# Designing an antibody Fv against a DUF1508 domain-containing protein

The target, a DUF1508 domain-containing protein (possibly one domain of it; residues unprefixed): MINTDDTLRCTQGNDFYTEGKIYKVGRIVNNKHFQILTDNNTDHWYATLDDKGIYVSFDSEVADTKRACFEKINELSNDC

The starting Fv (heavy chain H: and light chain L:, each numbered sequentially): VH: EVKLLESGPGLVQPSQTLSLTCTVSGFSDDINGDSWVRQPPGKGLEWIAAIDPFGETDYNSALKSRLSINRDTSKSQVFLKMNSLQTEDTAIYFCTRDYQQFAAFYWGPGTMVTVSS VL: DIQMTQSPPSLSASLGDKVTITCQASQDVGRYVAWYQQKPGKAPRQLIRYAKYLRLGTPSRFSGSGSGRDFSFSISNVASEDIASYYCLQFRNPYTFGAGTKLEIK

Predicted structure:
Amino acid sequence: MINTDDTLRCTQGNDFYTEGKIYKVGRIVNNKHFQILTDNNTDHWYATLDDKGIYVSFDSEVADTKRACFEKINELSNDC
Amino acid sequence: EVKLLESGPGLVQPSQTLSLTCTVSGFSDDINGDSWVRQPPGKGLEWIAAIDPFGETDYNSALKSRLSINRDTSKSQVFLKMNSLQTEDTAIYFCTRDYQQFAAFYWGPGTMVTVSS
Amino acid sequence: DIQMTQSPPSLSASLGDKVTITCQASQDVGRYVAWYQQKPGKAPRQLIRYAKYLRLGTPSRFSGSGSGRDFSFSISNVASEDIASYYCLQFRNPYTFGAGTKLEIK
Repeated sequence: MINTDDTLRCTQGNDFYTEGKIYKVGRIVNNKHFQILTDNNTDHWYATLDDKGIYVSFDSEVADTKRACFEKINELSNDC
Repeated sequence: EVKLLESGPGLVQPSQTLSLTCTVSGFSDDINGDSWVRQPPGKGLEWIAAIDPFGETDYNSALKSRLSINRDTSKSQVFLKMNSLQTEDTAIYFCTRDYQQFAAFYWGPGTMVTVSS
Repeated sequence: DIQMTQSPPSLSASLGDKVTITCQASQDVGRYVAWYQQKPGKAPRQLIRYAKYLRLGTPSRFSGSGSGRDFSFSISNVASEDIASYYCLQFRNPYTFGAGTKLEIK
């Protein structure tokens, strides 16, 4: 479940997102699609959540840019 | 392949209400905004209405009192209504669909609406 | 509403020329500007989005630049197939087209 203001780590970057950086979730469209904010929290792109994970992708007509991939930051990841 | 197709009455009389339908096919997601844009003969493009992925609507302020945009996602259709038509409303009406943040990325071929007695 | 002032309203160019069209927004629109080409009798086609990013299939002789309020669109090495009308669009809040620029080849 993804909620507004959740934070995501970029695991594969593109022209709009930098690998390793943290980005904030914006508005939620539905259970599959939501905004991921970019620089200064003023811009965004629409992400997809499915069995392949969390990603922002473009078709070949829009940009010659690979998908950006993300993971939800787990607050408990350091317990182990 | 995304395709848009407008349908409407062609010829209407002044004071009547215009109803336009845009049918969208070939898309695989539901994160798209839609708009209506018109072009009077020999003139430029004029944006008139939009509906975003969240269902929020915006209208050209000069036309707002006469306009309504609606969407039926189950039929993949977008609708425009315009009340109180006048001869100045004669134009080609295009529907458009956004792709991601890119406004008016996909365009239909347009439908001519003539307002004449 | 945000106004988009597009200049010039028309251009006449020779083959191989470079031409430049400008749009000025009445308010800061960031990079939320797109450019469209419309050939006679056809629907417009988006060439550039987000001020400078070419749509796939747009020839590299087309370019866009700008942010904030001032935007430029250029065609280098103008060809006969570039005869069209060109429009800017701001899409920050809500949407406004420029008045258009008609390009002719002399």

Every structure and outcome here is predicted, and none is measured.

## The heavy-chain loops

Problem: H:Ile31 rests against target Val29, His33 and Tyr46. What does mutating H:isoleucine 31 to glutamine do?

Solution: The candidate ranks worse, so the starting design remains the reference. Glutamine hydrogen-bonds to Thr48 but gives up the packing, which probably suits this largely nonpolar patch better.

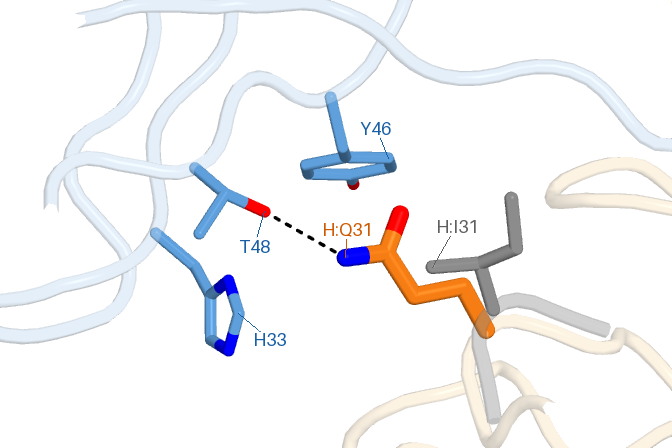
H:isoleucine 31 to glutamine near His33, Tyr46 and Thr48, with the old side chain gray, the new one orange and target residues blue. The close-ups each come from a single predicted structure, whose polar contacts are dashed; some don't hold up in repeat predictions, and the text doesn't count them.

Problem: H:Tyr99 lies against Phe58 and Val62 and hydrogen-bonds to the Asp59 backbone. What follows from H:tyrosine 99 to aspartate?

Solution: The rank holds about level, and the reference stays. Aspartate finds no lasting partner, while L:Tyr53 gains contact with Asp15. The contacts do not explain why losing the ring costs so little.

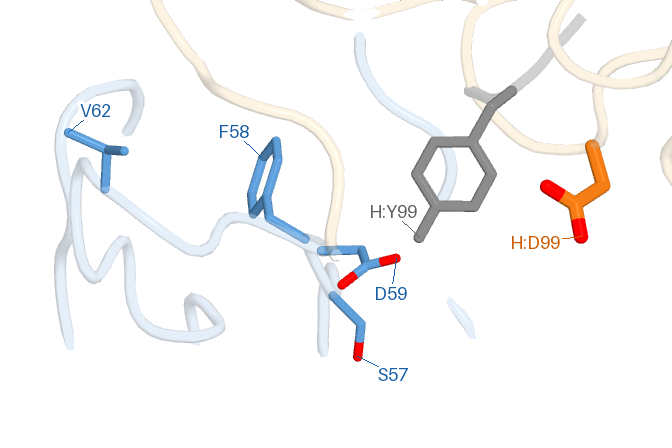
H:tyrosine 99 to aspartate, with Ser57, Phe58, Asp59 and Val62.

Problem: H:Gln101 hydrogen-bonds to His44 and packs against His44 and Trp45. How does H:glutamine 101 to proline fare?

Solution: It ranks about the same and is not kept. Proline nestles against Phe16, Trp45 and Phe58, so nonpolar contact may offset the lost hydrogen bond.

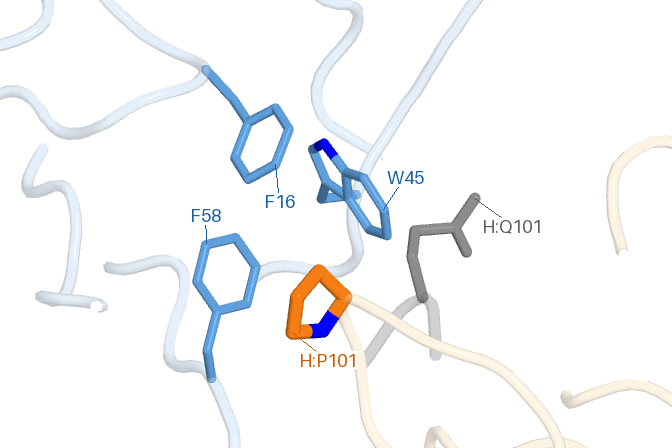
H:glutamine 101 to proline, with Phe16, Trp45 and Phe58.

Problem: What if the same neighbour of His44 and Trp45 becomes acidic, through H:glutamine 101 to glutamate?

Solution: This mutation is predicted to weaken binding and is dropped. Glutamate only grazes Trp45, and its charge is probably unwelcome near the target's Asp43.

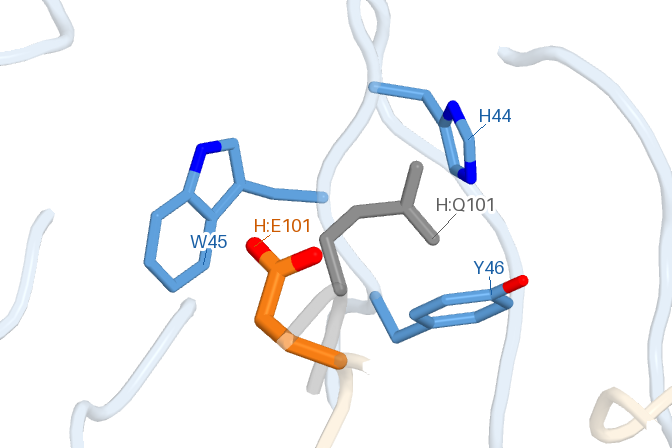
H:glutamine 101 to glutamate, with His44, Trp45 and Tyr46.

Problem: And what if that site beside His44 and Trp45 becomes basic, through H:glutamine 101 to arginine?

Solution: The candidate ranks better and becomes the reference. Arginine forms a salt bridge with Asp43, hydrogen-bonds to the His44 backbone and lies against Trp45. Since glutamate moves the rank the opposite way, charge is the likely reason.

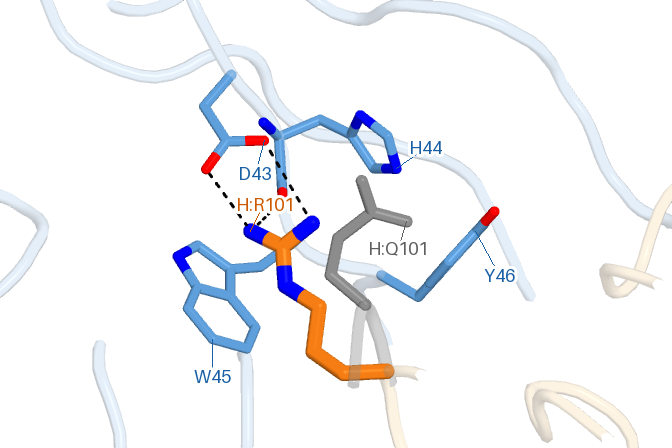
H:glutamine 101 to arginine, with Asp43, His44, Trp45 and Tyr46.

## The light-chain loops and their heavy-chain neighbour

Problem: L:Leu54 only brushes Val62 and Ala63. What comes of L:leucine 54 to tryptophan?

Solution: The rank is essentially unchanged, and so is the reference. The new hydrogen bond to Ala63 joins backbone to backbone, suggesting that the large ring itself adds little.

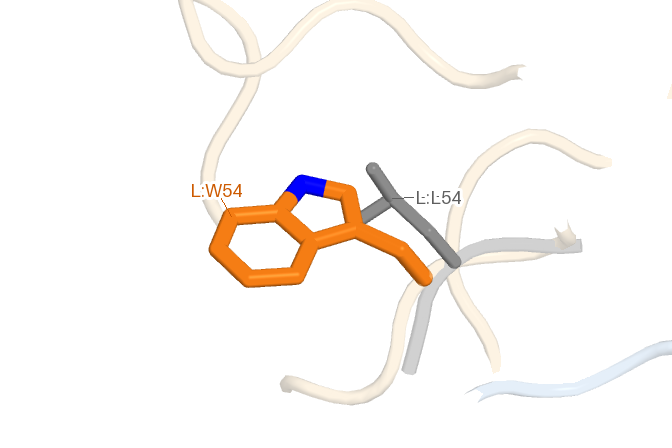
L:leucine 54 to tryptophan, with no target residue near enough to draw.

Problem: H:Arg101 engages Asp43, His44 and Trp45, while L:Arg31 pairs with Asp15. What happens with H:arginine 101 to glutamine plus L:arginine 31 to lysine?

Solution: The pair ranks lower and is discarded. Glutamine keeps only the bond to the His44 backbone, and lysine lies against Phe16. Both original salt bridges disappear, a plausible cost even though L:Arg92 now reaches Asp43. The result agrees with the earlier comparison at H:101, but leaves the lysine's share unknown.

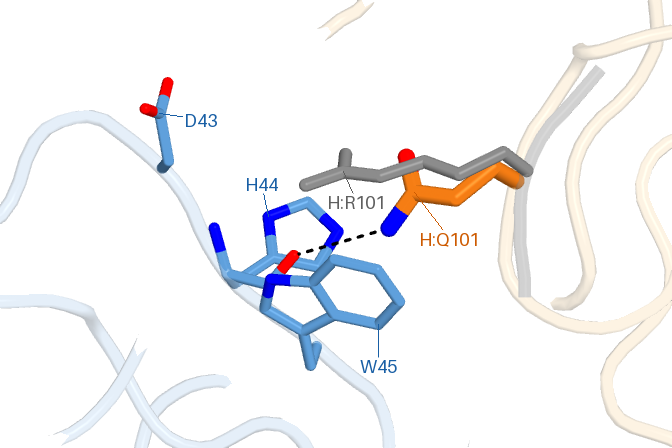
H:arginine 101 to glutamine, with Asp43, His44 and Trp45.

Problem: L:Tyr50 sits against Phe16, Trp45 and Phe58. What is the effect of L:tyrosine 50 to glutamate?

Solution: The candidate ranks level with the reference, which stays. Glutamate hardly reaches Trp45, but H:Ile31 and H:Tyr99 gain contacts while others fade. That rearrangement may compensate, though the contacts give no clear answer.

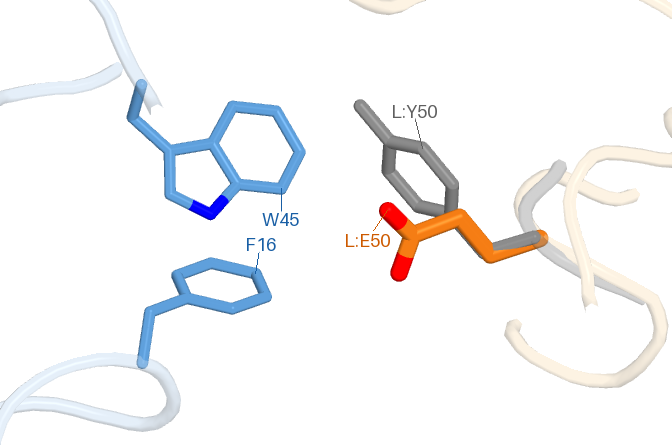
L:tyrosine 50 to glutamate, with Phe16 and Trp45.

Problem: L:Tyr32 touches Phe16 and Trp45 and hydrogen-bonds to Asp43, whereas L:Lys52 has no regular partner. How do L:tyrosine 32 to lysine and L:lysine 52 to serine fare together?

Solution: They are predicted to strengthen binding, and both enter the reference. L:Lys32 forms a salt bridge with Asp43, H:Arg101 gains contacts with His44, and L:Ser52 remains unengaged. A second positive charge at Asp43 is an appealing explanation, but neither mutation is tested alone.

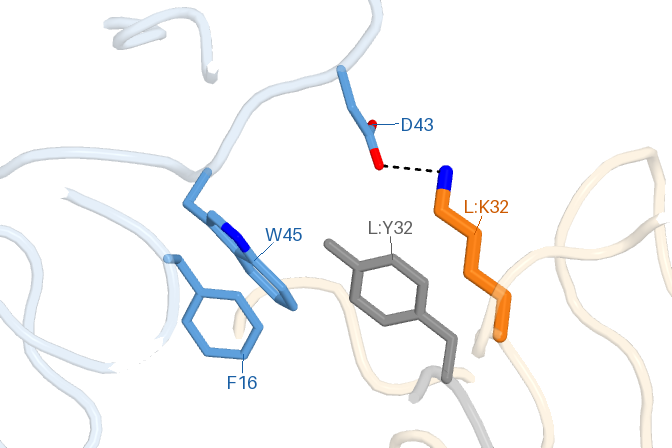
L:tyrosine 32 to lysine, with Phe16, Asp43 and Trp45.

Problem: H:Arg101 now spans Asp43 to Tyr46, and L:Tyr50 rests on Phe16 and Trp45. What about H:arginine 101 to serine with L:tyrosine 50 to arginine?

Solution: This candidate ranks worse, and neither mutation is kept. Serine retains the His44 backbone bond and Trp45 contact, while L:Arg50 pairs with Asp39 and Asp43. Salt bridges from a different position apparently cannot replace what is lost, although the two effects cannot be separated.

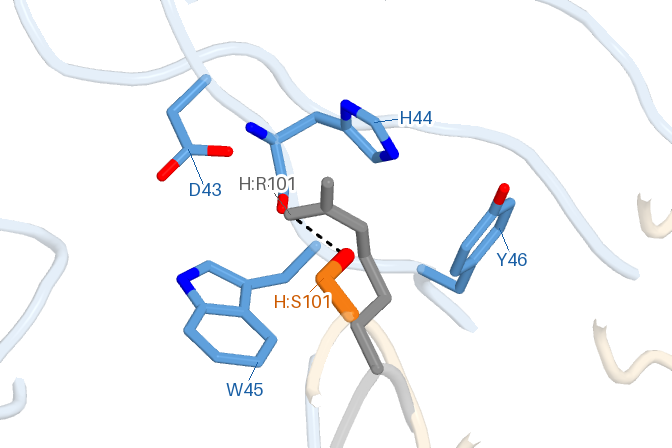
H:arginine 101 to serine, with Asp43, His44, Trp45 and Tyr46.

## The aromatic core and its acidic surroundings

Problem: H:Phe102 packs against Trp45, Phe58 and Val62. How does a different ring behave, in H:phenylalanine 102 to histidine?

Solution: It ranks far lower, and the phenylalanine stays. Histidine hydrogen-bonds to the His44 backbone and still meets Trp45, but loses Phe58 and Val62. A smaller, polar ring probably fills this hydrophobic site poorly.

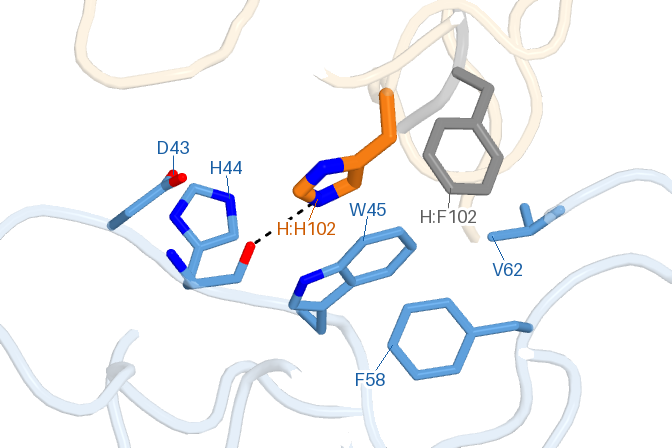
H:phenylalanine 102 to histidine, with Asp43, His44, Trp45, Phe58 and Val62.

Problem: The framework residue L:Arg49 hydrogen-bonds to the Glu61 backbone and leans on Val62. What does L:arginine 49 to tyrosine do?

Solution: Little changes in rank, so the reference stands. Tyrosine still leans on Val62 and bonds to that residue's backbone instead, seemingly an even trade.

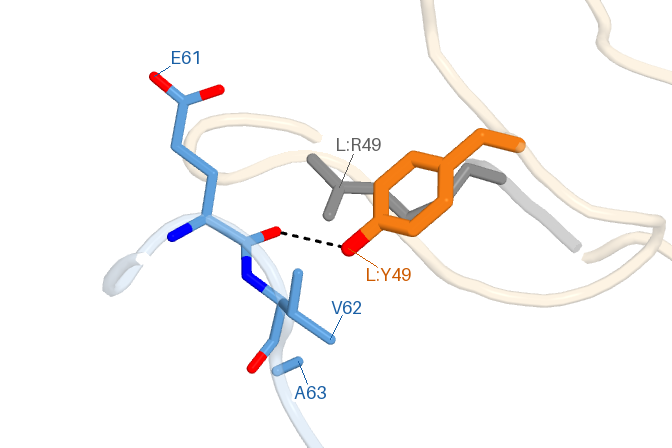
L:arginine 49 to tyrosine, with Glu61, Val62 and Ala63.

Problem: H:Glu56 forms a salt bridge with Arg27. What is the result of H:glutamate 56 to glutamine?

Solution: Binding is predicted to weaken, and the mutation is set aside. Glutamine makes only glancing contact with Arg27. The two side chains are nearly the same shape, which points to the missing negative charge.

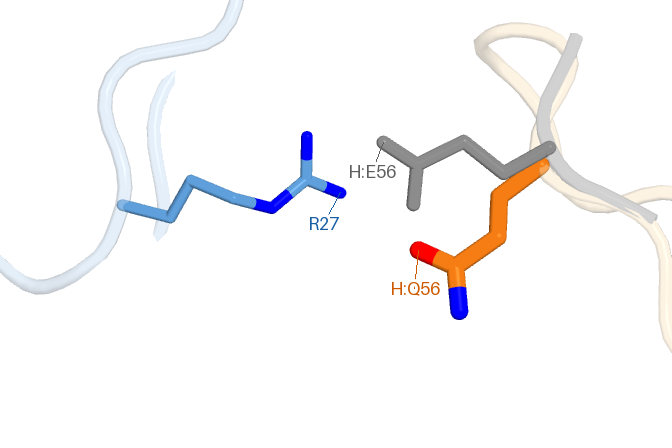
H:glutamate 56 to glutamine, with Arg27.

Problem: L:Tyr53 hydrogen-bonds to Asp15 and packs against Asp15 and Val62. Where does L:tyrosine 53 to glutamate rank?

Solution: It ranks far worse, leaving the reference intact. Glutamate holds no steady contact, and H:Arg101 loses its salt bridge and hydrogen bonds at Asp43 and His44. An acid near Asp15 and Asp64 is probably repelled, and the disturbance appears to spread.

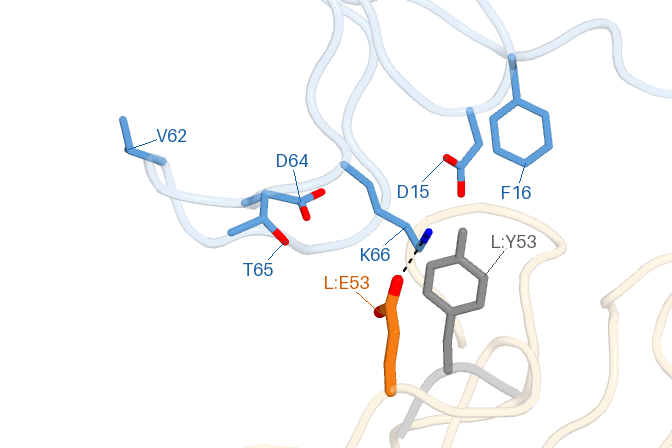
L:tyrosine 53 to glutamate, with Asp15, Phe16, Val62, Asp64, Thr65 and Lys66.

Problem: H:Arg101 pairs with Asp43, bonds to His44 and packs along His44, Trp45 and Tyr46. What does H:arginine 101 to proline do in this setting?

Solution: The candidate ranks far lower and is dropped. Proline touches Trp45 and Phe58 but makes no polar bonds, and neighbouring H:Phe102 loses both of those rings. Proline earlier matches glutamine, but here it replaces a better-connected residue, which probably explains much of the difference.

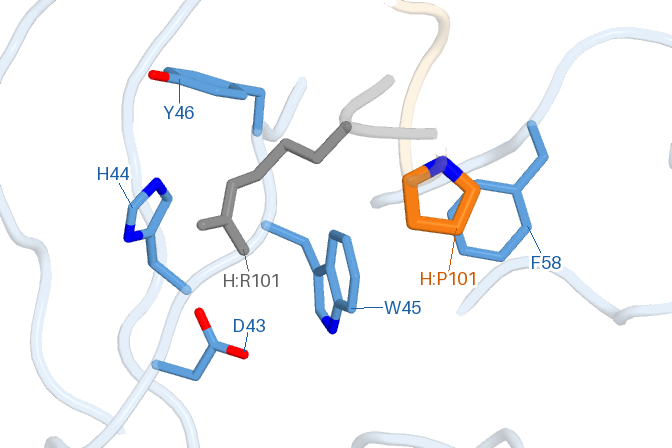
H:arginine 101 to proline, with Asp43, His44, Trp45, Tyr46 and Phe58.

Problem: H:Phe105 lies against Glu61. How does H:phenylalanine 105 to glutamine turn out?

Solution: It ranks higher and becomes the reference. Glutamine hydrogen-bonds to Asp59, and further bonds appear from H:Asp29 to His33 and from H:Tyr99 to Ser57. A polar donor likely suits this acidic loop better than a nonpolar ring.

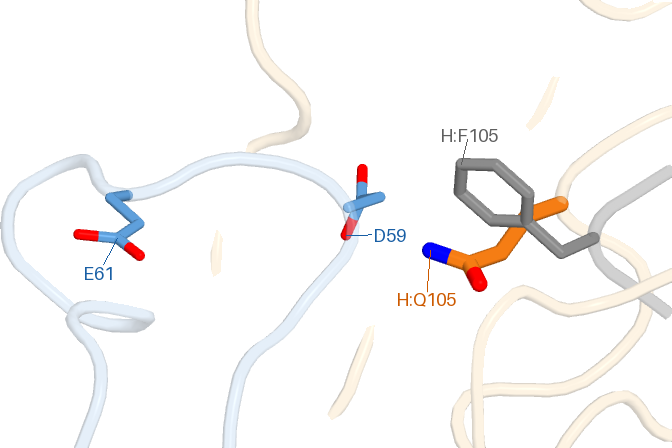
H:phenylalanine 105 to glutamine, with Asp59 and Glu61.

Problem: H:Asp29 hydrogen-bonds to His33, and H:Pro53 rests on Val29 and Tyr46. What follows from H:aspartate 29 to threonine with H:proline 53 to leucine?

Solution: Together they rank far worse, and both are discarded. Threonine scarcely reaches His33, though H:Asp30 takes over the hydrogen bond, and leucine keeps proline's partners. Farther away, H:Arg101 loses its links to Asp43 and the His44 backbone. Altered loop shapes may shift the pose, but neither mutation can be singled out.

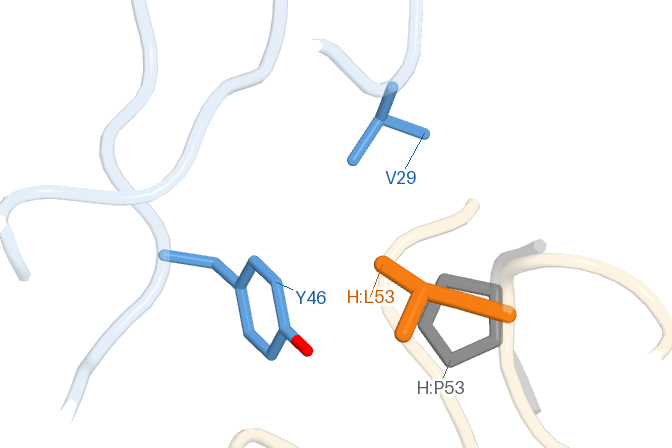
H:proline 53 to leucine, with Val29 and Tyr46.

## What this target wants

The best design carries H:Arg101, H:Gln105, L:Lys32 and L:Ser52. It ranks far better than the start, and its interface is predicted with confidence.

Its sequence: VH: EVKLLESGPGLVQPSQTLSLTCTVSGFSDDINGDSWVRQPPGKGLEWIAAIDPFGETDYNSALKSRLSINRDTSKSQVFLKMNSLQTEDTAIYFCTRDYQRFAAQYWGPGTMVTVSS VL: DIQMTQSPPSLSASLGDKVTITCQASQDVGRKVAWYQQKPGKAPRQLIRYASYLRLGTPSRFSGSGSGRDFSFSISNVASEDIASYYCLQFRNPYTFGAGTKLEIK

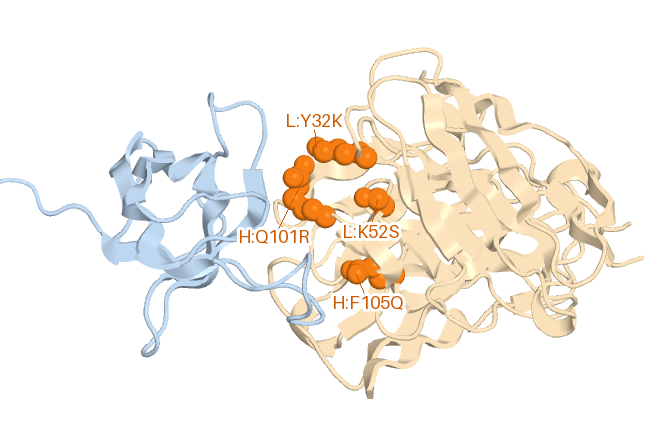
The final complex, with the target pale blue, the binder pale orange and side chains that differ from the start as orange spheres.

The predictions favor a hydrophobic core with well-matched polar groups around it. H:Phe102 supplies a nonpolar ring for Trp45 and Phe58, and H:Ile31 a nonpolar side chain for His33 and Tyr46. H:Gln100 and H:Phe54 also make extensive contacts, but are never varied.

Around that core, the predictions favor arginine at H:101 for Asp43, an acid at H:56 for Arg27, tyrosine at L:53 for Asp15, and a polar donor at H:105 for Asp59. Lysine at L:32 also meets Asp43, but is supported only together with L:Ser52. Positions H:99, L:49, L:50 and L:54 each tolerate the one substitution tried there alone.

The predictions disfavor acids at H:101 and L:53, the polar replacements tried at H:31 and H:102, loss of the charge at H:56 or H:101, and the combination of H:Thr29 with H:Leu53.